Redesigning an antibody Fv against a bacterial histidine phosphatase family protein

The target is a histidine phosphatase family protein from Lactobacillaceae, and the sequence used may be one domain of it.

Target sequence: MTISLYFVRHGQTYLNKYHRIQGVIDSPLTDKGIADAVSAGKRLSQIKFDAAYSSDTSRAIKTGRLILQENPSDLTAPIPVAGFRELNFGYYEGEDDVKTWHTIGGPIGINSFHGLIAEFGISKAEDMIAAADPYKDAESGETFWKRLKPAIDDVVAKA

The starting binder is an antibody Fv, a VH paired with a VL, with each chain numbered sequentially from its first residue.

Starting sequences: VH: QVQLVQSGAEVKKPGASVKVSCKASGYTFTDHNINWVRQAPGQGLEWIGVIGVLFGQIWLDQKFKDRVTITVDKSTSTAYMELSSLRSEDTAVYYCARGFQSPYNKNYWGQGTLVTVSS VL: EIVLTQSPATLSLSPGERATLSCRASESEEELLFVFRNWFQQKPGQPPKLLIHATSKLLSGVPSRFSGSGSGTDFTLTISSLEPEDFAVYFCQQISTDTVTFGGGTKVEIK

The two are predicted to dock like this:
């Protein structure tokens, strides 16, 4: 038995457009974000989906609706899954992206998320965000995986 | 050619303040952090703190937290470190330095500024 | 507080001999979120010069006779065959989270 998984990133939001941190907070899709989601739906229109899932953020749900609108399936919306949320950035939610990475990586001279990941890997980079949060609201790499792993397993088990 | 050129030697009395400058050239000043380190005569190196030049973020060793002010002037590509309430044990050579790590940032040091605190 | 203890304080050797300099951290590298452990050389009247980054990575232009190793609490600098220009003071350094720490130094002097 073979399962085909198709992963699609949500369309551009206004926080993306203005280079602001967006994890658990949300913003509307831009016109470009809507257009790109529709275009992705058209590219996937030759595949009839049996199921669709998204995070429970409005940006992910709307992107999923726009993709499914172009799909031959009778699905009209993805099933929201809280475990699929992007990382919770805690204190840094809504903050300027460039400034955030200068704050977190500044002591060691690595001033971008990509640079932190390249040096330490994704899980350790997530731990650095959590460690830098003065209020300890951000997710660690461990906390993130603890919610993500069961969510993935549940989706796979239902296929 | 990257250079960090520091202000000249200073003699101060206890209780005074000193402000050391560090003028950078040969690179984009906002791309790199500036560290401050001191070395008392015949002693080892002691980290004071670091400033992220682009946004002005500062991290200080707790030993200096209440007496050190680190600033930058982007228009002149110059970093400053001010140490207040000077004591005789603050007699040291004060260095500015860029990049303690490699391969991501080449390490450069200023020539050092001798600060002598005597009554 | 993180402390780096260097030993020996002084190492008296002749050119051509092998030098081994030790640094011990108060915390194991596995107990830290992240750490860089570096080695600097300093000659009289000069600022320090970075030789080794991240325990074992030689900077460009540093002779291959220099090497670094270590894990846990202990890391070392080795000079396989001392040259006249290698007689200097050597400092270990650790960079973690928001703190930079230097060791007390090891003077490598001519016997």
């Amino acid at each position: 038995m073979t399962i085909s998984l198709y992963f699609v990133r949500h369309g551009q939001t206004y926080l993306n457009k203005y280079h602001r941190i967006q994890g658990v907070i949300d913003s509307p899709l831009t016109d470009k974000g809507i257009a790109d989601a529709v275009s992705a739906g058209k590219r996937l229109s030759q595949i009839k989906f049996d199921a669709a899932y998204s995070s429970d953020t409005s940006r992910a749900i709307k992107t999923g609706r726009l993709i499914l609108q172009e799909n031959p399936s009778d699905l009209t919306a993805p099933i929201p899954v809280a475990g699929f949320r992007e990382l919770n950035f805690g204190y840094y939610e809504g903050e300027d992206d460039v400034k955030t990475w200068h704050t977190i990586g500044g002591p060691i001279g690595i001033n971008s998320f990509h640079g932190l990941i390249a040096e330490f890997g994704i899980s350790k980079a997530e731990d650095m965000i959590a460690a830098a949060d003065p209020y300890k609201d951000a997710e660690s790499g461990e906390t993130f995986w603890k919610r993500l792993k069961p969510a993935i397993d549940d989706v796979v088990a239902k296929a | 050619q990257v250079q960090l050129v520091q202000s000249g030697a200073e003699v101060k009395k206890p209780g005074a303040s000193v402000k050391v400058s560090c003028k950078a050239s040969g690179y984009t000043f906002t791309d790199h952090n500036i560290n401050w380190v001191r070395q008392a005569p015949g002693q080892g190196l002691e980290w004071i703190g670091v400033i992220g030049v682009l946004f002005g973020q500062i991290w200080l060793d707790q030993k200096f937290k209440d007496r050190v002010t680190i600033t930058v002037d982007k228009s002149t590509s110059t970093a400053y470190m001010e140490l207040s309430s000077l004591r005789s044990e603050d007699t040291a050579v004060y260095y500015c330095a860029r990049g303690f790590q490699s391969p991501y940032n080449k390490n450069y040091w200023g020539q050092g500024t001798l600060v002598t605190v005597s009554s | 507080e993180i402390v780096l203890t260097q030993s020996p304080a002084t190492l008296s050797l002749s050119p051509g001999e092998r030098a081994t300099l030790s640094c011990r951290a108060s915390e194991s590298e596995e107990e830290l979120l992240f750490v860089f452990r570096n080695w600097f050389q300093q000659k009289p009247g000069q600022p320090p010069k970075l030789l080794i980054h991240a325990t074992s990575k030689l900077l460009s232009g540093v002779p291959s006779r220099f090497s670094g190793s270590g894990s846990g609490t202990d890391f070392t600098l080795t000079i396989s065959s001392l040259e006249p220009e290698d007689f200097a003071v050597y400092f270990c350094q650790q960079i973690s989270t928001d703190t930079v720490t230097f060791g007390g130094g090891t003077k490598v002097e001519i016997k």

Every structure and every verdict on binding below comes from computer modelling, not from a laboratory measurement.

The first design makes three substitutions: VH phenylalanine 55 to glutamate, VL leucine 33 to tryptophan and VL phenylalanine 34 to tryptophan. Basically, the trio pushes predicted binding downward, and by a lot, so the starting design remains the working design. There, VH Phe55, in CDR-H2, packs against the target's Val98, Lys99 and His102. In CDR-L1, VL Leu33 makes a backbone hydrogen bond to Lys124 and packs on Asp127 and Met128, while VL Phe34 sits against Ile108, Phe120 and Met128. The model cannot place the variant reliably, so its new contacts are unknown. Glutamate's charge is probably a poor match for Val98, but the three effects can't be separated.

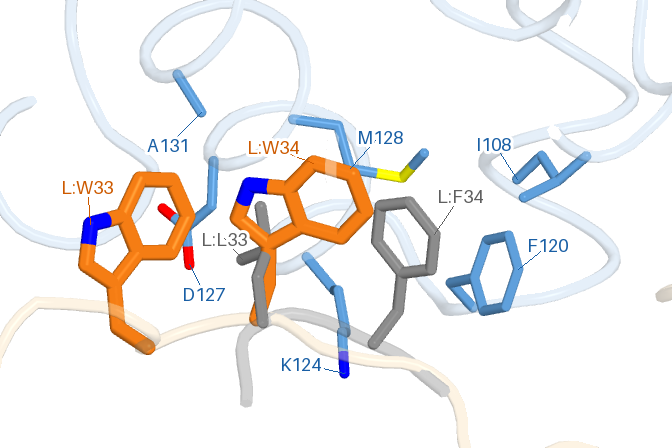
VL leucine 33 to tryptophan and VL phenylalanine 34 to tryptophan, old side chains gray and new ones orange, near the target's Ile108, Phe120, Lys124, Asp127, Met128 and Ala131 in blue. Dashes in these pictures mark polar contacts in a single prediction; only those that persist from model to model count as bonds in the text.

The next design changes only VH phenylalanine 55, this time to glutamine. The substitution renders the binder much less potent at binding the target, according to the model, and it is not kept. The phenylalanine's contacts with Val98, Lys99 and His102 are the ones at stake, and again there is no dependable pose to show what replaces them. Glutamine is uncharged but polar, and it lacks an aromatic ring, so it likely packs less well against Val98. With a single substitution, the predicted loss belongs to this position.

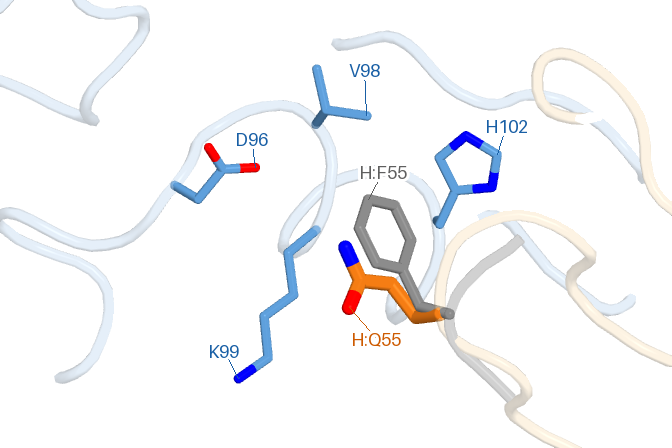
VH phenylalanine 55 to glutamine, beside the target's Asp96, Val98, Lys99 and His102.

Another design combines VH phenylalanine 55 to leucine, VH tyrosine 104 to asparagine and VL leucine 33 to isoleucine. Against the target, this variant is predicted to perform far worse than the running best, which stays in place. Leucine keeps position 55 hydrophobic but gives up the ring. In CDR-H3, VH Tyr104 only grazes the target's Glu119 to begin with, whereas VL Leu33 has its backbone hydrogen bond to Lys124 and its packing on Asp127 and Met128. The variant's pose is too uncertain to read. Losing the ring at position 55 may contribute, but the other two substitutions could matter as well.

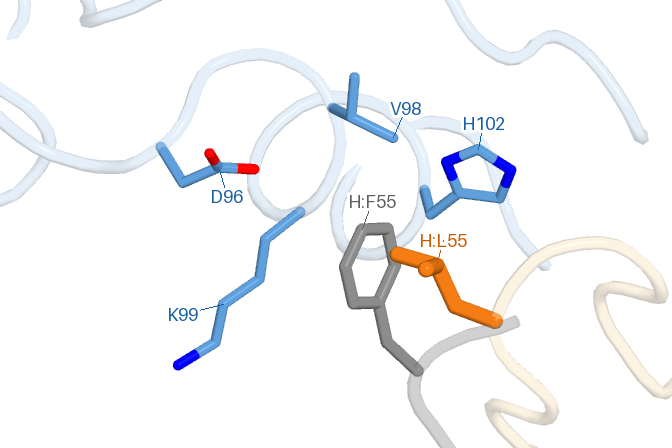
VH phenylalanine 55 to leucine, with the target's Asp96, Val98, Lys99 and His102.

Next comes VH phenylalanine 55 to tyrosine, on its own. The change seems to hurt, with a large predicted drop, and the working design is unchanged. This is the mildest swap at the position so far: tyrosine keeps the aromatic ring and adds a hydroxyl group. An aromatic ring alone is therefore not enough here. The added polar group may be unwelcome where phenylalanine packs on Val98, Lys99 and His102, though without a reliable pose the contacts cannot confirm it.

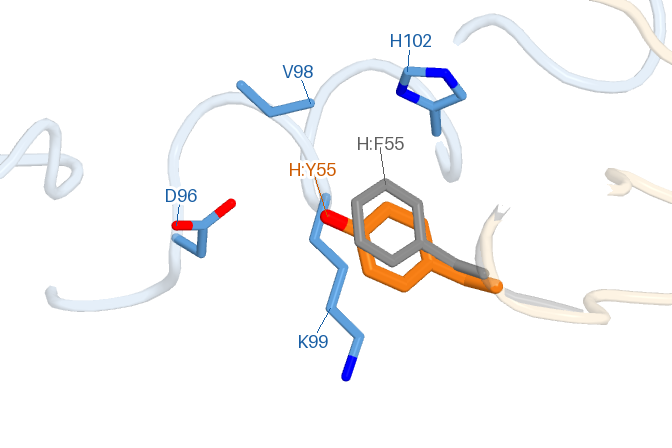
VH phenylalanine 55 to tyrosine, with the target's Asp96, Val98, Lys99 and His102 drawn.

Attention moves to CDR-L3, with VL isoleucine 95 to valine. Basically, this substitution pushes predicted binding downward, plainly but less drastically than the changes before it, and it is dropped. In the working design Ile95 packs on the target's Ile108, one hydrophobic side chain against another. Valine is just as greasy but one carbon smaller, so it probably fills less of the space beside Ile108. The variant's own contacts can't be read with confidence.

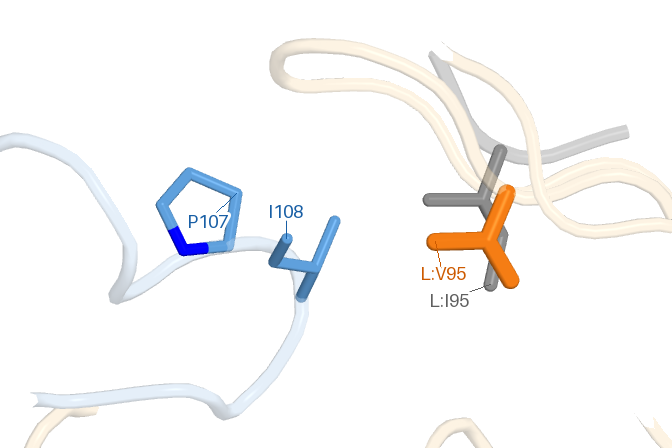
VL isoleucine 95 to valine, near the target's Pro107 and Ile108.

Three substitutions come together in the next design: VH asparagine 33 to aspartate, VH asparagine 105 to glutamine and VL leucine 33 to phenylalanine. They render the binder far less potent at binding the target, by the model's estimate, and none is carried forward. Both asparagines use their side chains to hydrogen-bond to the target's backbone, Asn33 in CDR-H1 at Gly106 and Asn105 in CDR-H3 at Gly109. VL Leu33 has its usual contacts with Lys124, Asp127 and Met128. The modelled complex is too unsure to show which of these survive. Aspartate brings a negative charge to a spot held by a neutral side chain, which may be part of the trouble, but the trio cannot be untangled.

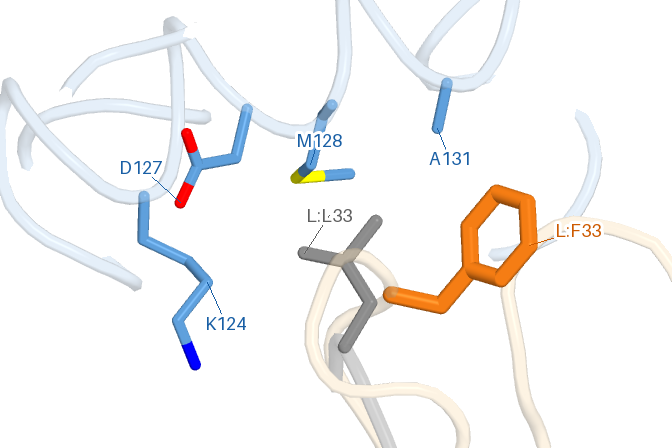
VL leucine 33 to phenylalanine, laid onto the earlier design's pose, near the target's Lys124, Asp127, Met128 and Ala131.

The following design carries VH glutamine 57 to glutamate, VH tyrosine 104 to arginine and VH asparagine 105 to serine. Against the target, it is expected to perform far worse than the running best, which holds its place. Gln57, in CDR-H2, packs on His102 and hydrogen-bonds to Thr103. Asn105 holds the backbone of Gly109, and Tyr104 merely brushes Glu119. No trustworthy pose exists for the replacements. Serine is shorter than asparagine and may not reach Gly109 as well, but no single substitution can be blamed.

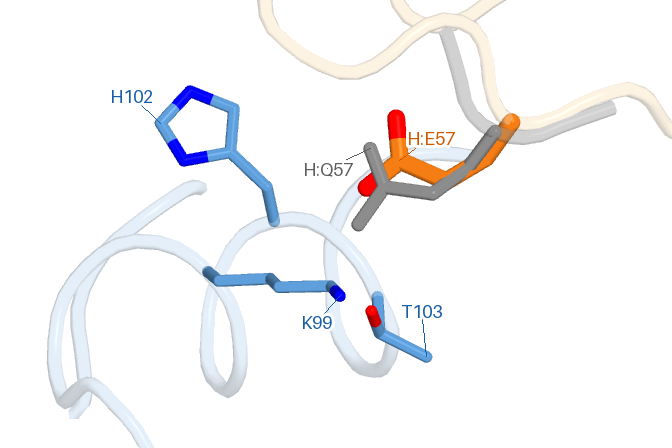
VH glutamine 57 to glutamate, beside the target's Lys99, His102 and Thr103.

Here VH aspartate 31 becomes threonine, VH glutamine 57 becomes threonine and VL phenylalanine 34 becomes tryptophan. Together the changes seem to hurt, with a large predicted loss, and they are set aside. Asp31, in CDR-H1, has only slight contact with the target's Asn111. Gln57 and Phe34 have more to lose: the first touches His102 and Thr103, the second Ile108, Phe120 and Met128. Threonine is shorter than glutamine and may give up some of that contact, but the model offers no firm pose, and the shares of the loss stay unknown.

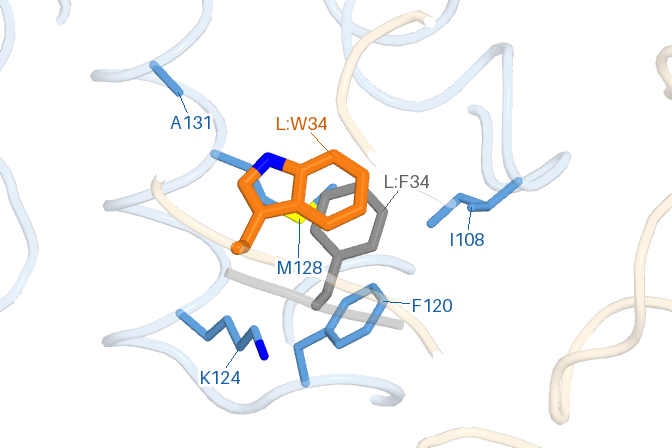
VL phenylalanine 34 to tryptophan, near the target's Ile108, Phe120, Lys124, Met128 and Ala131.

The next set is VH glutamine 101 to tyrosine, VH tyrosine 104 to lysine and VL isoleucine 95 to tryptophan. Basically, it pushes predicted binding nowhere, so the working design stays. This time the contacts are readable. In CDR-H3, Gln101 gives up its hydrogen bond to the backbone of Ile108, and Tyr101 packs on Ile108 and Ile110 instead. Lys104 makes no steady contact. Trp95 spreads over Pro107, Ile108 and Met128, but VL Leu33 loses its hydrogen bond to Lys124 and VL Phe34 its packing on Ile108. The added hydrophobic contact may simply be offset by these losses.

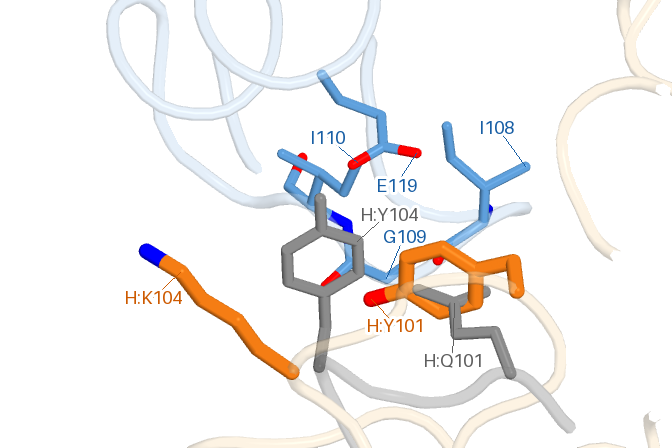
VH glutamine 101 to tyrosine and VH tyrosine 104 to lysine, with the target's Ile108, Gly109, Ile110 and Glu119.

A single substitution follows in CDR-H3, VH glycine 99 to glutamine. It renders the binder more potent at binding the target, the model predicts, and the result becomes the working design. Gly99 has no side chain and no steady contact with the target. Gln99 packs on the target's Gly109 and hydrogen-bonds to its backbone, a likely source of the gain. Nearby contacts shift too: VH Val50 now packs on Pro107, and VL Phe34 reaches Lys124 and Asp127, while VL Leu33 loses its main contacts.

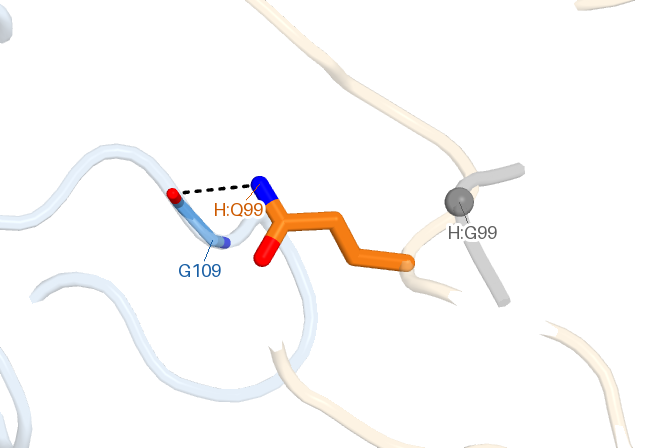
VH glycine 99 to glutamine, beside the target's Gly109.

Building on that, the next design tests VH glutamine 57 to leucine alone. Against the target, the variant is predicted to perform worse than the running best, and it is not adopted. Leu57 packs on His102 and Thr103, but the hydrogen bond from Gln57 to Thr103 goes, as a hydrocarbon side chain cannot make one. The hydrogen bond from Gln99 to Gly109 also disappears. VL Leu33 regains its contacts with Lys124, Asp127 and Met128, evidently not enough to compensate.

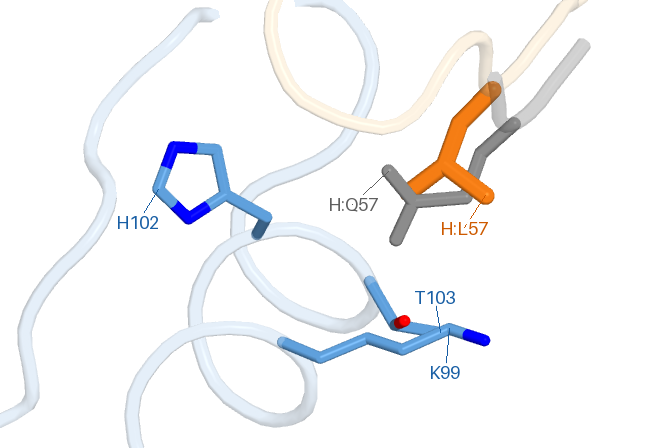
VH glutamine 57 to leucine, near the target's Lys99, His102 and Thr103.

The same VH glutamine 57 to leucine returns, now with VL phenylalanine 36 to isoleucine and VL isoleucine 95 to methionine. This combined change seems to help, by prediction, and all three substitutions enter the working design. Leu57 again packs on His102 and Thr103. In CDR-L1, Ile36 keeps the contacts of Phe36 with Ile108, Glu119 and Phe120 but loses Ile110, and Met95 touches Ile108 but no longer Pro107. Hydrogen bonds from VH Asn33 and Gln99 drop out as well. On paper the contacts shrink, so they do not explain the gain. Since Leu57 alone is predicted to hurt, the two VL substitutions seem to matter in its company, but their shares are unknown.

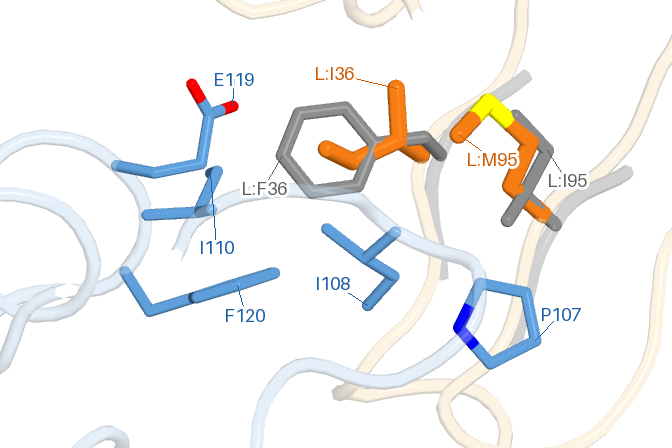
VL phenylalanine 36 to isoleucine and VL isoleucine 95 to methionine, with the target's Pro107, Ile108, Ile110, Glu119 and Phe120.

Next are VH glycine 52 to aspartate, VL threonine 97 to leucine and VL aspartate 98 to serine. Basically, the set pushes predicted binding nowhere, and the working design is kept. Asp52, in CDR-H2, gains a hydrogen bond to His102 and packs on it, where Gly52 had no steady contact. In CDR-L3, Leu97 packs on Met128, while residue 98 just skims Pro107 before and after. VH Val50 loses its packing on Pro107. The new contacts look favorable, and that one loss is not a clear reason for the lack of gain.

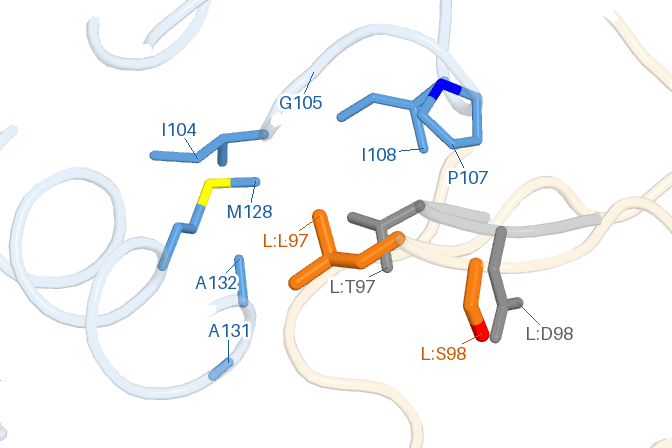
VL threonine 97 to leucine and VL aspartate 98 to serine, near the target's Ile104, Gly105, Pro107, Ile108, Met128, Ala131 and Ala132.

This design combines VH valine 53 to proline, VL leucine 33 to arginine and VL aspartate 98 to serine. The trio renders the binder more potent at binding the target, the model predicts, and it replaces the working design. Leu33 had been making only slight contact with Phe120 and Lys124. Arg33 makes a backbone hydrogen bond to Lys124, packs on Asp127 and forms a salt bridge with it, a natural pairing of opposite charges. Position 53 has no steady contact either way, and Ser98 still only skims Pro107. A salt bridge from VL Lys57 to Glu119 is lost. Arginine is the likeliest contributor, but it was not tested alone.

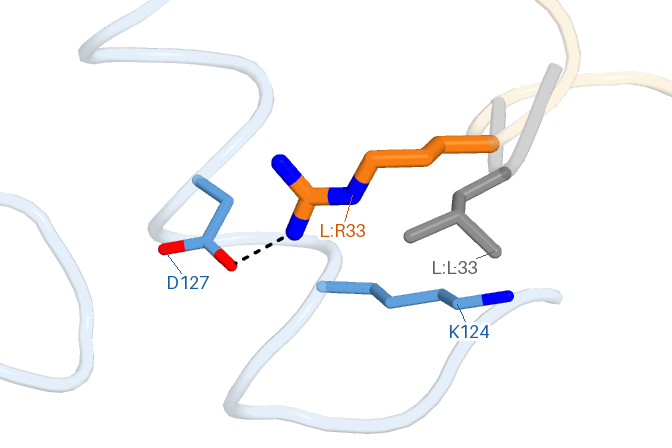
VL leucine 33 to arginine, beside the target's Lys124 and Asp127.

That last design is the overall best, predicted to bind far better than the start, with moderate confidence in its modelled interface. It carries VH Pro53, Leu57 and Gln99, and VL Arg33, Ile36, Met95 and Ser98.

Final sequences: VH: QVQLVQSGAEVKKPGASVKVSCKASGYTFTDHNINWVRQAPGQGLEWIGVIGPLFGLIWLDQKFKDRVTITVDKSTSTAYMELSSLRSEDTAVYYCARQFQSPYNKNYWGQGTLVTVSS VL: EIVLTQSPATLSLSPGERATLSCRASESEEELRFVIRNWFQQKPGQPPKLLIHATSKLLSGVPSRFSGSGSGTDFTLTISSLEPEDFAVYFCQQMSTSTVTFGGGTKVEIK

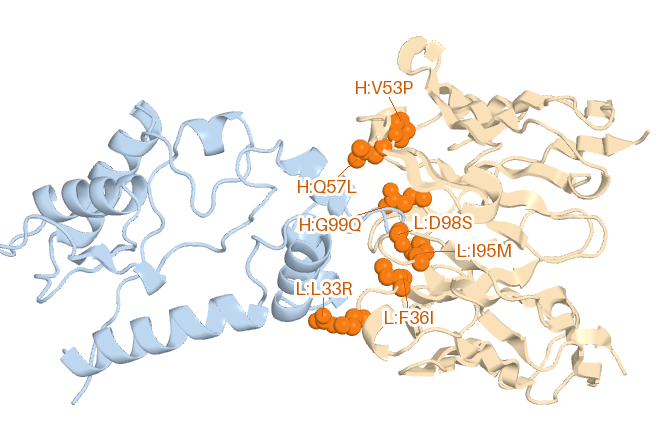
The whole final complex, target in pale blue and binder in pale orange, with the side chains that differ from the start shown as orange spheres.

What does this target want from a binder? The predictions most clearly favor phenylalanine at VH 55, against Val98 and Lys99. Glutamine and tyrosine each fail there alone, and glutamate and leucine fail in company, so the position seems to need a side chain both aromatic and free of polar groups. VH 99 favors glutamine, which can hold the backbone of Gly109 where glycine cannot.

Around Ile108, the VL side chains should be hydrophobic. At VL 95, valine alone is predicted to be too little, tryptophan brings no gain in its set, and methionine appears in a winning one. Isoleucine at VL 36 shares that same win. Leucine at VH 57 is favored only alongside those two changes, a reminder that a substitution can be poor alone and useful in company.

At VL 33, near Asp127, the predictions favor a positive charge: arginine arrives with a gain, while tryptophan, isoleucine and phenylalanine appear only in losing sets. It is also prudent to leave VH Asn33, VH Asn105 and VL Phe34 alone, since every set that changes them is predicted to lose badly, though none was tested singly.